Scientist: The target is small ribosomal subunit protein bS6 from a Clostridiaceae bacterium.

Target sequence: MTGPFSPGGGEKVARKYEVVYILNPALGEEAVNAIVERIQALIESSATIDQVDVWGRRRLAYEIDDQKEGFYVLVNFSAEGEFPKELERVLRITEGVLRYMVIRTDD

Starting minibinder: MTKKEKLKVIQKLLLVVYKKIFGKMTLKANRLLIDLYIEVAKRLKQPISDEMLEKIVKALEEMYEDIKKNVKNLDPKLEKRFEEVIKIAKQ

Structure prediction before any mutation:
């Protein structure tokens, strides 16, 4: 048994999430695919991927960094603990990610 | 109803819209939803002005008009909820 503030005090339940992230297609196909693979590997390392939907190139509602299109990726995953916050942190600092959001979907 | 309470109601609507019809929406509506969700989440943790709330409501109305025009077989319950949330937010 660990100390009184150990994680064993609550339910260890995987929660369901969806991440939507939007990449800059001007990076080129190889760079976009590399980011997609890196993010997928990150999620697989600490969570379970339930589904991946690559929506591809789509026109943005307004320009982001002089871009009119984005490359949309949706990933449904199941994770415990703090992984969704780590995913948000990585997306925030990843060059080429225009926007992202992580939403819990199982409530 | 306070501005924060209005934002919480909007946030709940945005999540329902996301869960039920995100994949059926136009790209314009999808982008508005993403932008609104990010902005609402930010403003729930900050003081919010009347001007910012008005901008959020205007964007919500724009998204709703796009959804009504372009989403086939829109659930009447979701439509009613959209209209009610907009009404509340404008009070």

All structures and binding changes here come from computation on predicted interfaces, not from measurement.

What does Y18V, in the binder's first helix, do in the first trial?

Colleague: Predicted binding is weaker. The binder's Y18 hydrogen-bonds to target E18 and lies against E18, M101 and I103 on the target's strands. Valine has neither the hydroxyl nor the reach, which may explain the loss, though the variant's placement is too uncertain to read contacts from. The starting design remains our reference, the best design so far.

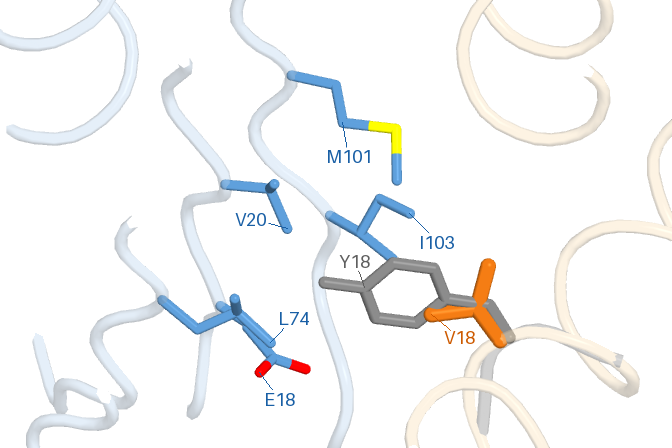
Y18V is shown with the old side chain in gray, the new one in orange, and target residues E18, V20, L74, M101 and I103 in blue. Here and below, any dashes link polar atoms that lie close in one sampled model; the discussion ignores those that don't recur across predictions.

Scientist: And a polar side chain there, Y18N?

Colleague: That is also disfavored by the calculation, so the reference stays. Asparagine can form hydrogen bonds, but it is probably too short to reach target E18 while covering M101 and I103 as tyrosine does. Again, there is no reliable structure to check that against.

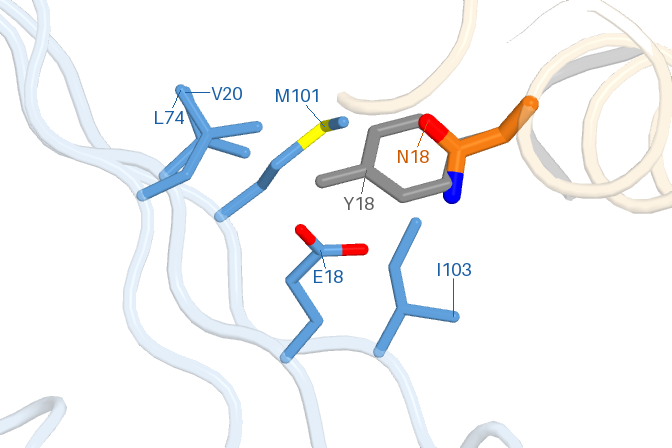
Binder mutation Y18N is laid onto the earlier design's pose, beside target E18, V20, L74, M101 and I103.

Scientist: What about Y37M, in the second helix?

Colleague: Predicted binding is about the same, and the mutation is not kept. Binder Y37 rests against target M101 and I103. Methionine could plausibly supply similar nonpolar surface, but how this variant sits on the target is unresolved.

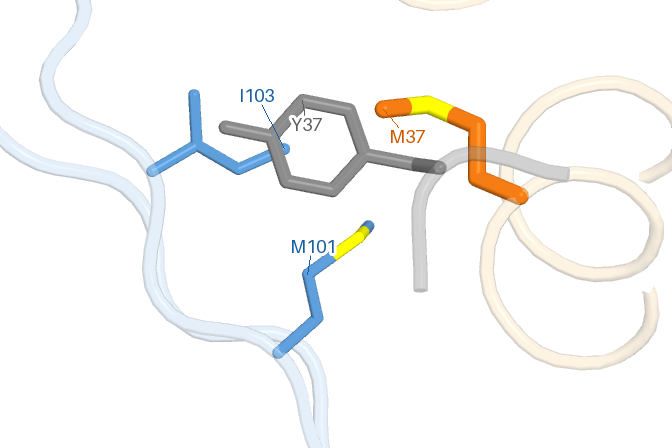
Binder mutation Y37M is shown with target M101 and I103.

Scientist: Suppose that position stays aromatic, with Y37F?

Colleague: The predicted effect is neutral again, leaving the reference unchanged. This variant cannot be placed with confidence either. Taken together, the two trials suggest that neither the hydroxyl nor the ring of binder Y37 is essential in this design.

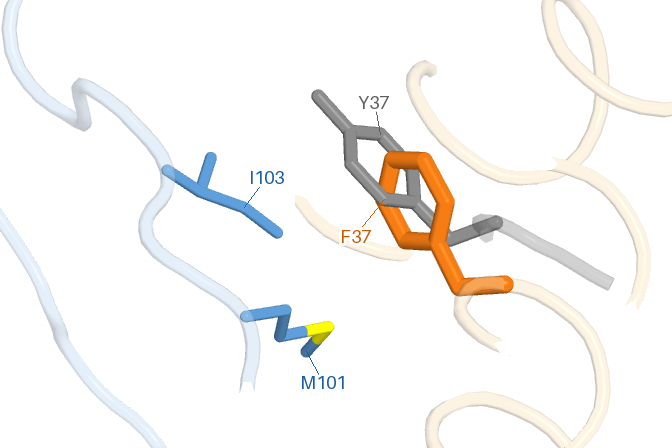
Binder mutation Y37F appears next to target M101 and I103.

Scientist: How does R31Q, on the same helix, fare?

Colleague: It is strongly favored by the calculation and becomes the reference. Binder R31 lies against target R59 and hydrogen-bonds to its backbone. Glutamine keeps that backbone bond, adds a hydrogen bond to target Y72, and fits against R58, A61 and Y72. Its amide can both donate and accept hydrogen bonds, which seems to suit this site. Removing a positive charge beside the target's R58 and R59 may help too.

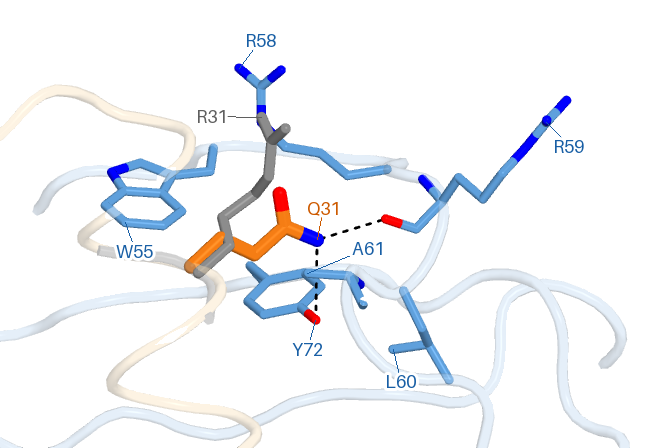
R31Q is shown with the old binder laid onto the new pose, among target W55, R58, R59, L60, A61 and Y72.

Scientist: What happens next door with N30K?

Colleague: Predicted binding is stronger, so the mutation joins the reference. Binder N30 only grazes target W55, whereas lysine packs against it, probably because its long run of methylene groups can lie along the indole ring. Elsewhere, binder L27 gains contact with target R58, and binder Q31 gains a hydrogen bond to that same arginine.

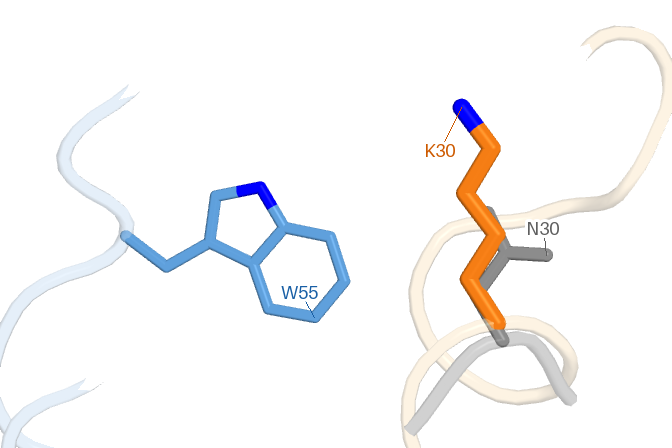
Binder mutation N30K is shown beside target W55.

Scientist: And an aromatic ring in that spot, K30Y?

Colleague: That is expected to reduce affinity sharply, and lysine stays. The tyrosine still touches target W55, reaches L74 and hydrogen-bonds to E18, but binder F22 loses its own contact with target L74. The ring may be crowding an area already served by the binder's F22 and Y18, although the contacts alone do not explain so large a drop.

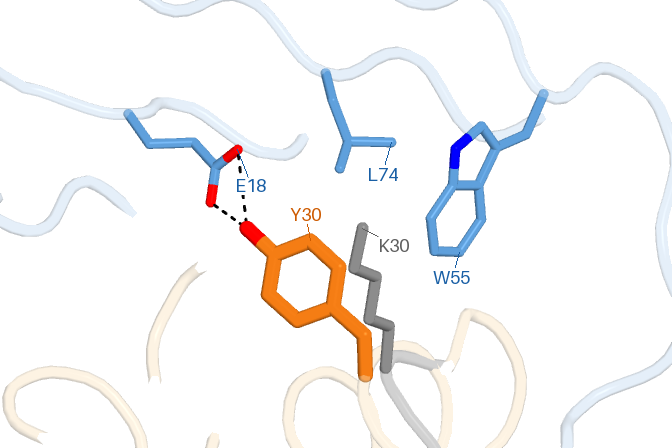
Binder mutation K30Y is drawn with target E18, W55 and L74.

Scientist: What does Q31N do, with the same amide on a shorter chain?

Colleague: The predicted effect is strongly negative, so glutamine is retained. In the reference, binder Q31 hydrogen-bonds to target R58, Y72 and the backbone of R59, while nestling among W55, R58, A61 and Y72. Asparagine keeps only the W55 contact. Losing a methylene apparently leaves the amide unable to span those partners.

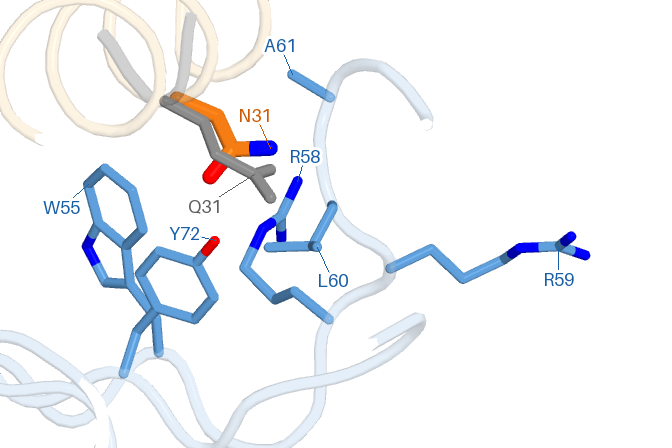
Binder mutation Q31N is shown among target W55, R58, R59, L60, A61 and Y72.

Scientist: Back on the first helix, how does Y18Q compare?

Colleague: Predicted binding is much weaker, and the reference holds. Glutamine preserves the hydrogen bond to target E18 but gives up the tyrosine's packing against M101 and I103. Binder I34 also trades target M101 for L74, while binder F22 picks up target W55. The hydrogen bond alone therefore seems insufficient, and the ring's coverage of the nonpolar surface probably matters.

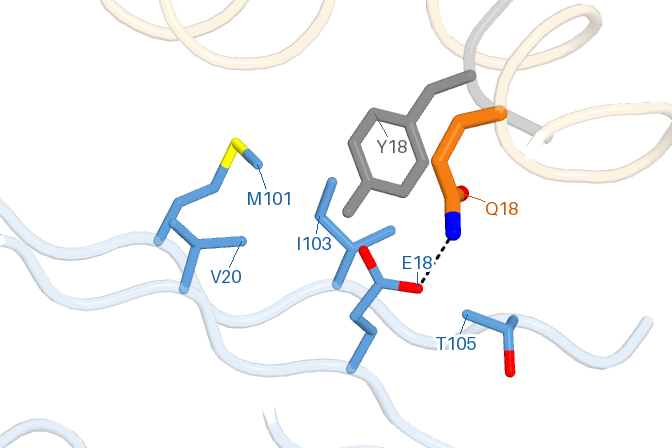
Binder mutation Y18Q appears with target E18, V20, M101, I103 and T105.

Scientist: What comes of the double mutation Y37M/I38F?

Colleague: The pair is expected to enhance affinity, and both are carried forward. Binder position 37 touches target M101 before and after. Binder I38 contacts target R99 and M101, and phenylalanine extends that to I22 and Y100. Meanwhile, binder K19 gains target I103 and binder F22 gains target W55, while binder Y18 loses target M101.

A larger ring covering more of the strands is a plausible explanation, especially as Y37M alone is neutral in the starting design. But that is a different background, and I38F is not tested alone, so the credit belongs to the pair.

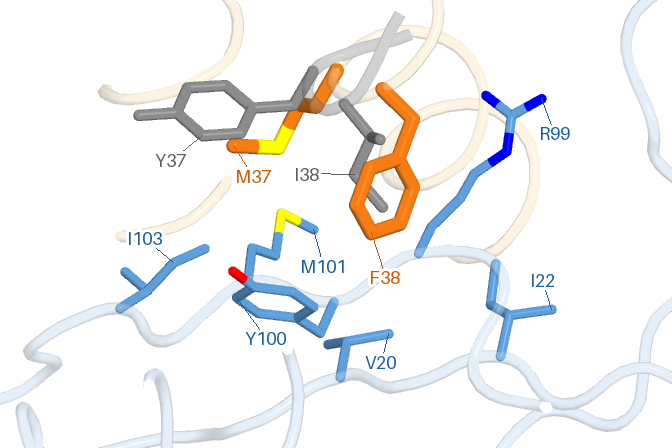
Binder mutations Y37M/I38F are shown with target V20, I22, R99, Y100, M101 and I103.

Scientist: How does Y18V behave in this background?

Colleague: The calculation strongly disfavors it, so tyrosine stays. Valine still touches target I103 but loses both the hydrogen bond and the packing with E18. Binder K19 also stops packing against target I103, as does binder Q31 against target R58. Binder K42 is no longer close to the like-charged target R99, but any relief is apparently too small to compensate. This fits a need for both a ring and a polar tip at binder position 18.

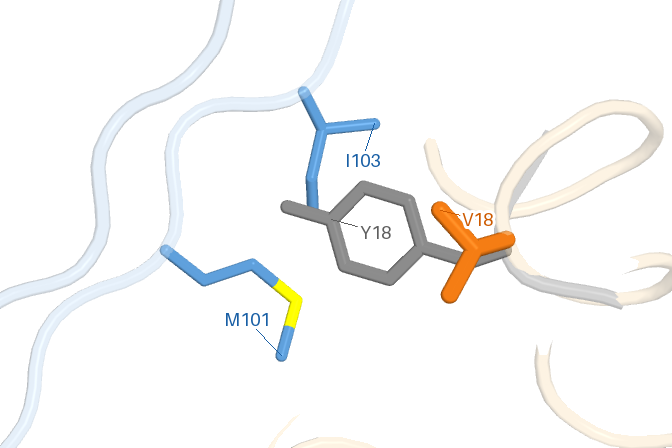
Y18V is shown with the old binder laid onto the new pose, beside target M101 and I103.

Scientist: What about E39Q, in the second helix?

Colleague: There is essentially no change in predicted binding, and it is not adopted. Binder E39 lies against target Y62 and I64, close to the negative charge of D65. Glutamine removes that like-charge pairing and keeps I64, but loses Y62. The two effects may offset each other.

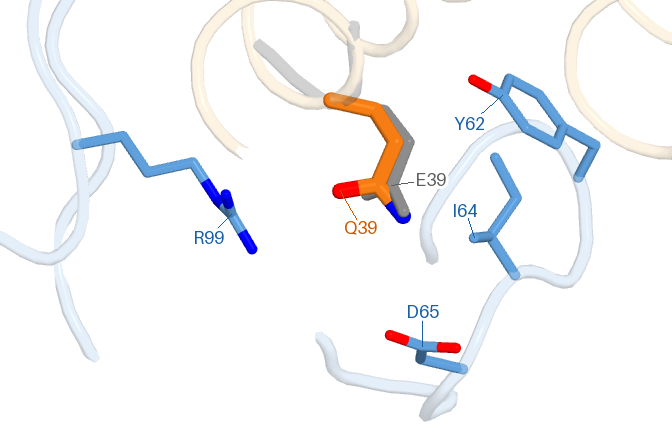
Binder mutation E39Q is drawn with target Y62, I64, D65 and R99.

Scientist: And Q31N on the current reference?

Colleague: Predicted binding is weaker, so glutamine stays again. Here asparagine hydrogen-bonds to target Y72, but it lacks glutamine's bonds to R58 and the R59 backbone, along with the surrounding packing. Binder K19 also loses target I103. In both backgrounds, the shorter side chain seems able to engage only part of the site.

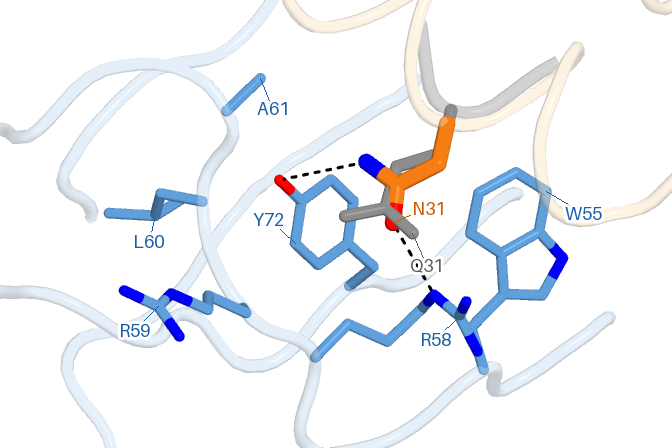
Binder mutation Q31N appears with target W55, R58, R59, L60, A61 and Y72.

Scientist: What does A59D do, over in the third helix?

Colleague: Its predicted effect is positive, making this the new reference. Binder A59 has no consistent contact with the target, whereas aspartate hydrogen-bonds to Y62 in a target loop. The binder's K55 and I56 also come to rest against that tyrosine. A carboxylate is a good acceptor for a tyrosine hydroxyl, and the bond may hold the ring where the helix can pack around it.

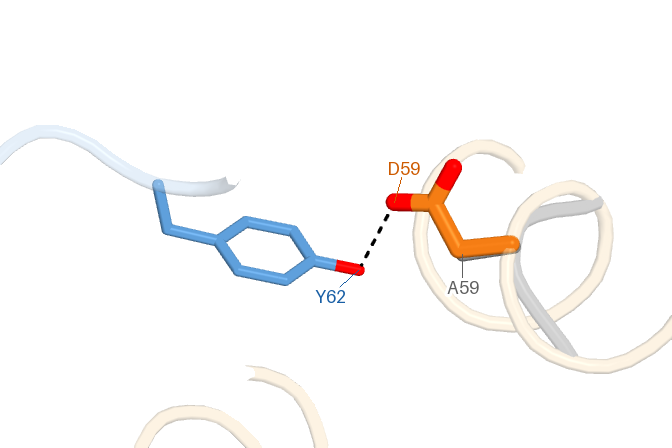
Binder mutation A59D is shown beside target Y62.

Scientist: How about L27M, in the second helix?

Colleague: It is neither favored nor disfavored by the calculation, so leucine remains. Both side chains lie against target W55 and R58, and at similar size they probably do the same job.

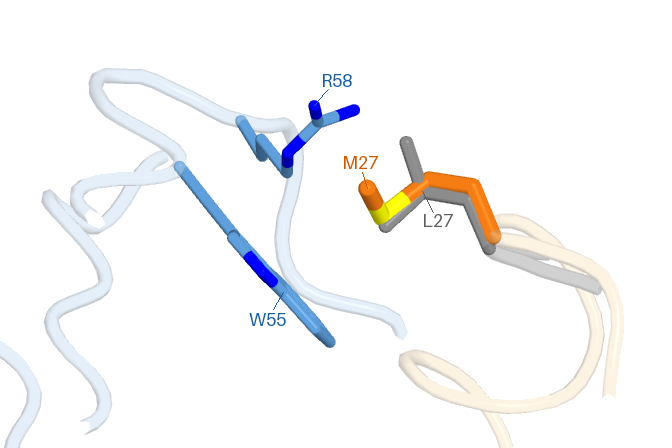
Binder mutation L27M is drawn with target W55 and R58.

Scientist: And a charge there, L27E?

Colleague: Expected affinity is about level with the reference, which stays as it is. Glutamate forms a salt bridge with target R58 in place of leucine's packing against W55 and R58. Binder I34 gains contact with target Y72, but binder Q31 loses its hydrogen bond to target R58. The new charge pair may simply repay what is given up.

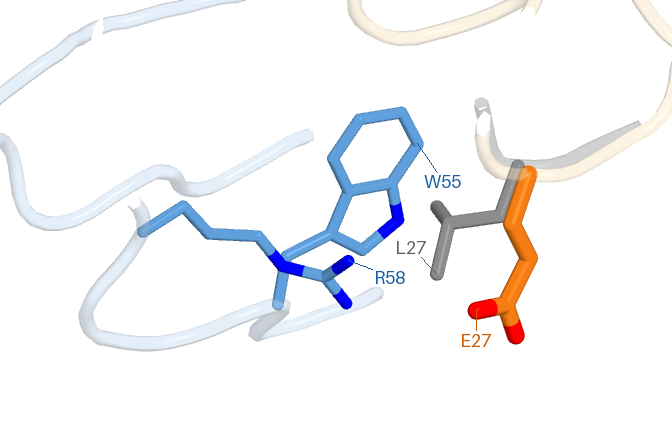
Binder mutation L27E is shown next to target W55 and R58.

Scientist: Which design ranks highest overall?

Colleague: The one carrying N30K/R31Q/Y37M/I38F/A59D. Its predicted binding is much stronger than that of the starting design, and its interface is modelled with confidence.

Final sequence: MTKKEKLKVIQKLLLVVYKKIFGKMTLKAKQLLIDLMFEVAKRLKQPISDEMLEKIVKDLEEMYEDIKKNVKNLDPKLEKRFEEVIKIAKQ

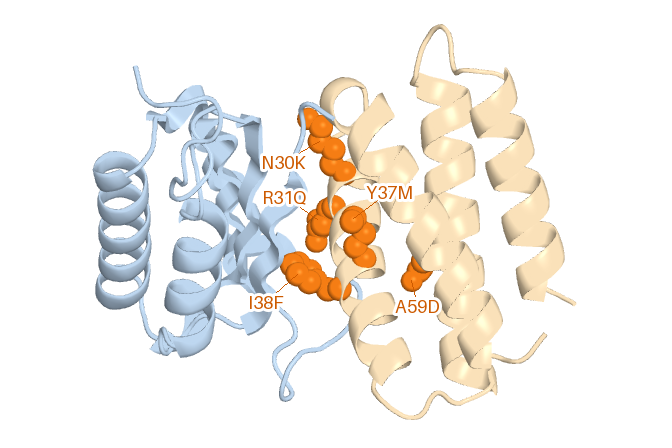
The whole final complex is shown with the target in pale blue, the binder in pale orange, and the side chains that differ from the start as orange spheres.

Scientist: So what does this target want from a binder?

Colleague: The predictions favor nonpolar coverage of its strands, with well-placed hydrogen bonds alongside. At binder position 18 they prefer tyrosine, which bonds to target E18 while packing against I103. At binder position 31 they prefer glutamine, whose amide reaches target R58, Y72 and the R59 backbone.

Around those, the favored design sets its F22, K30 and I34 against target W55. Its M37 and F38, favored as a pair, cover target M101, with the phenylalanine extending to I22, R99 and Y100. At the target's loop, the predictions favor aspartate at binder position 59 as a hydrogen-bond partner for Y62. Other binder positions look more tolerant: 27 takes leucine, methionine or glutamate, 39 takes glutamate or glutamine, and 37 takes tyrosine, phenylalanine or methionine in the starting design.

In the binder, the predictions argue against smaller, nonaromatic side chains at 18, arginine or asparagine at 31, and tyrosine at 30, where lysine also beats asparagine. They also suggest weighing any new hydrogen bond or salt bridge against the packing it displaces.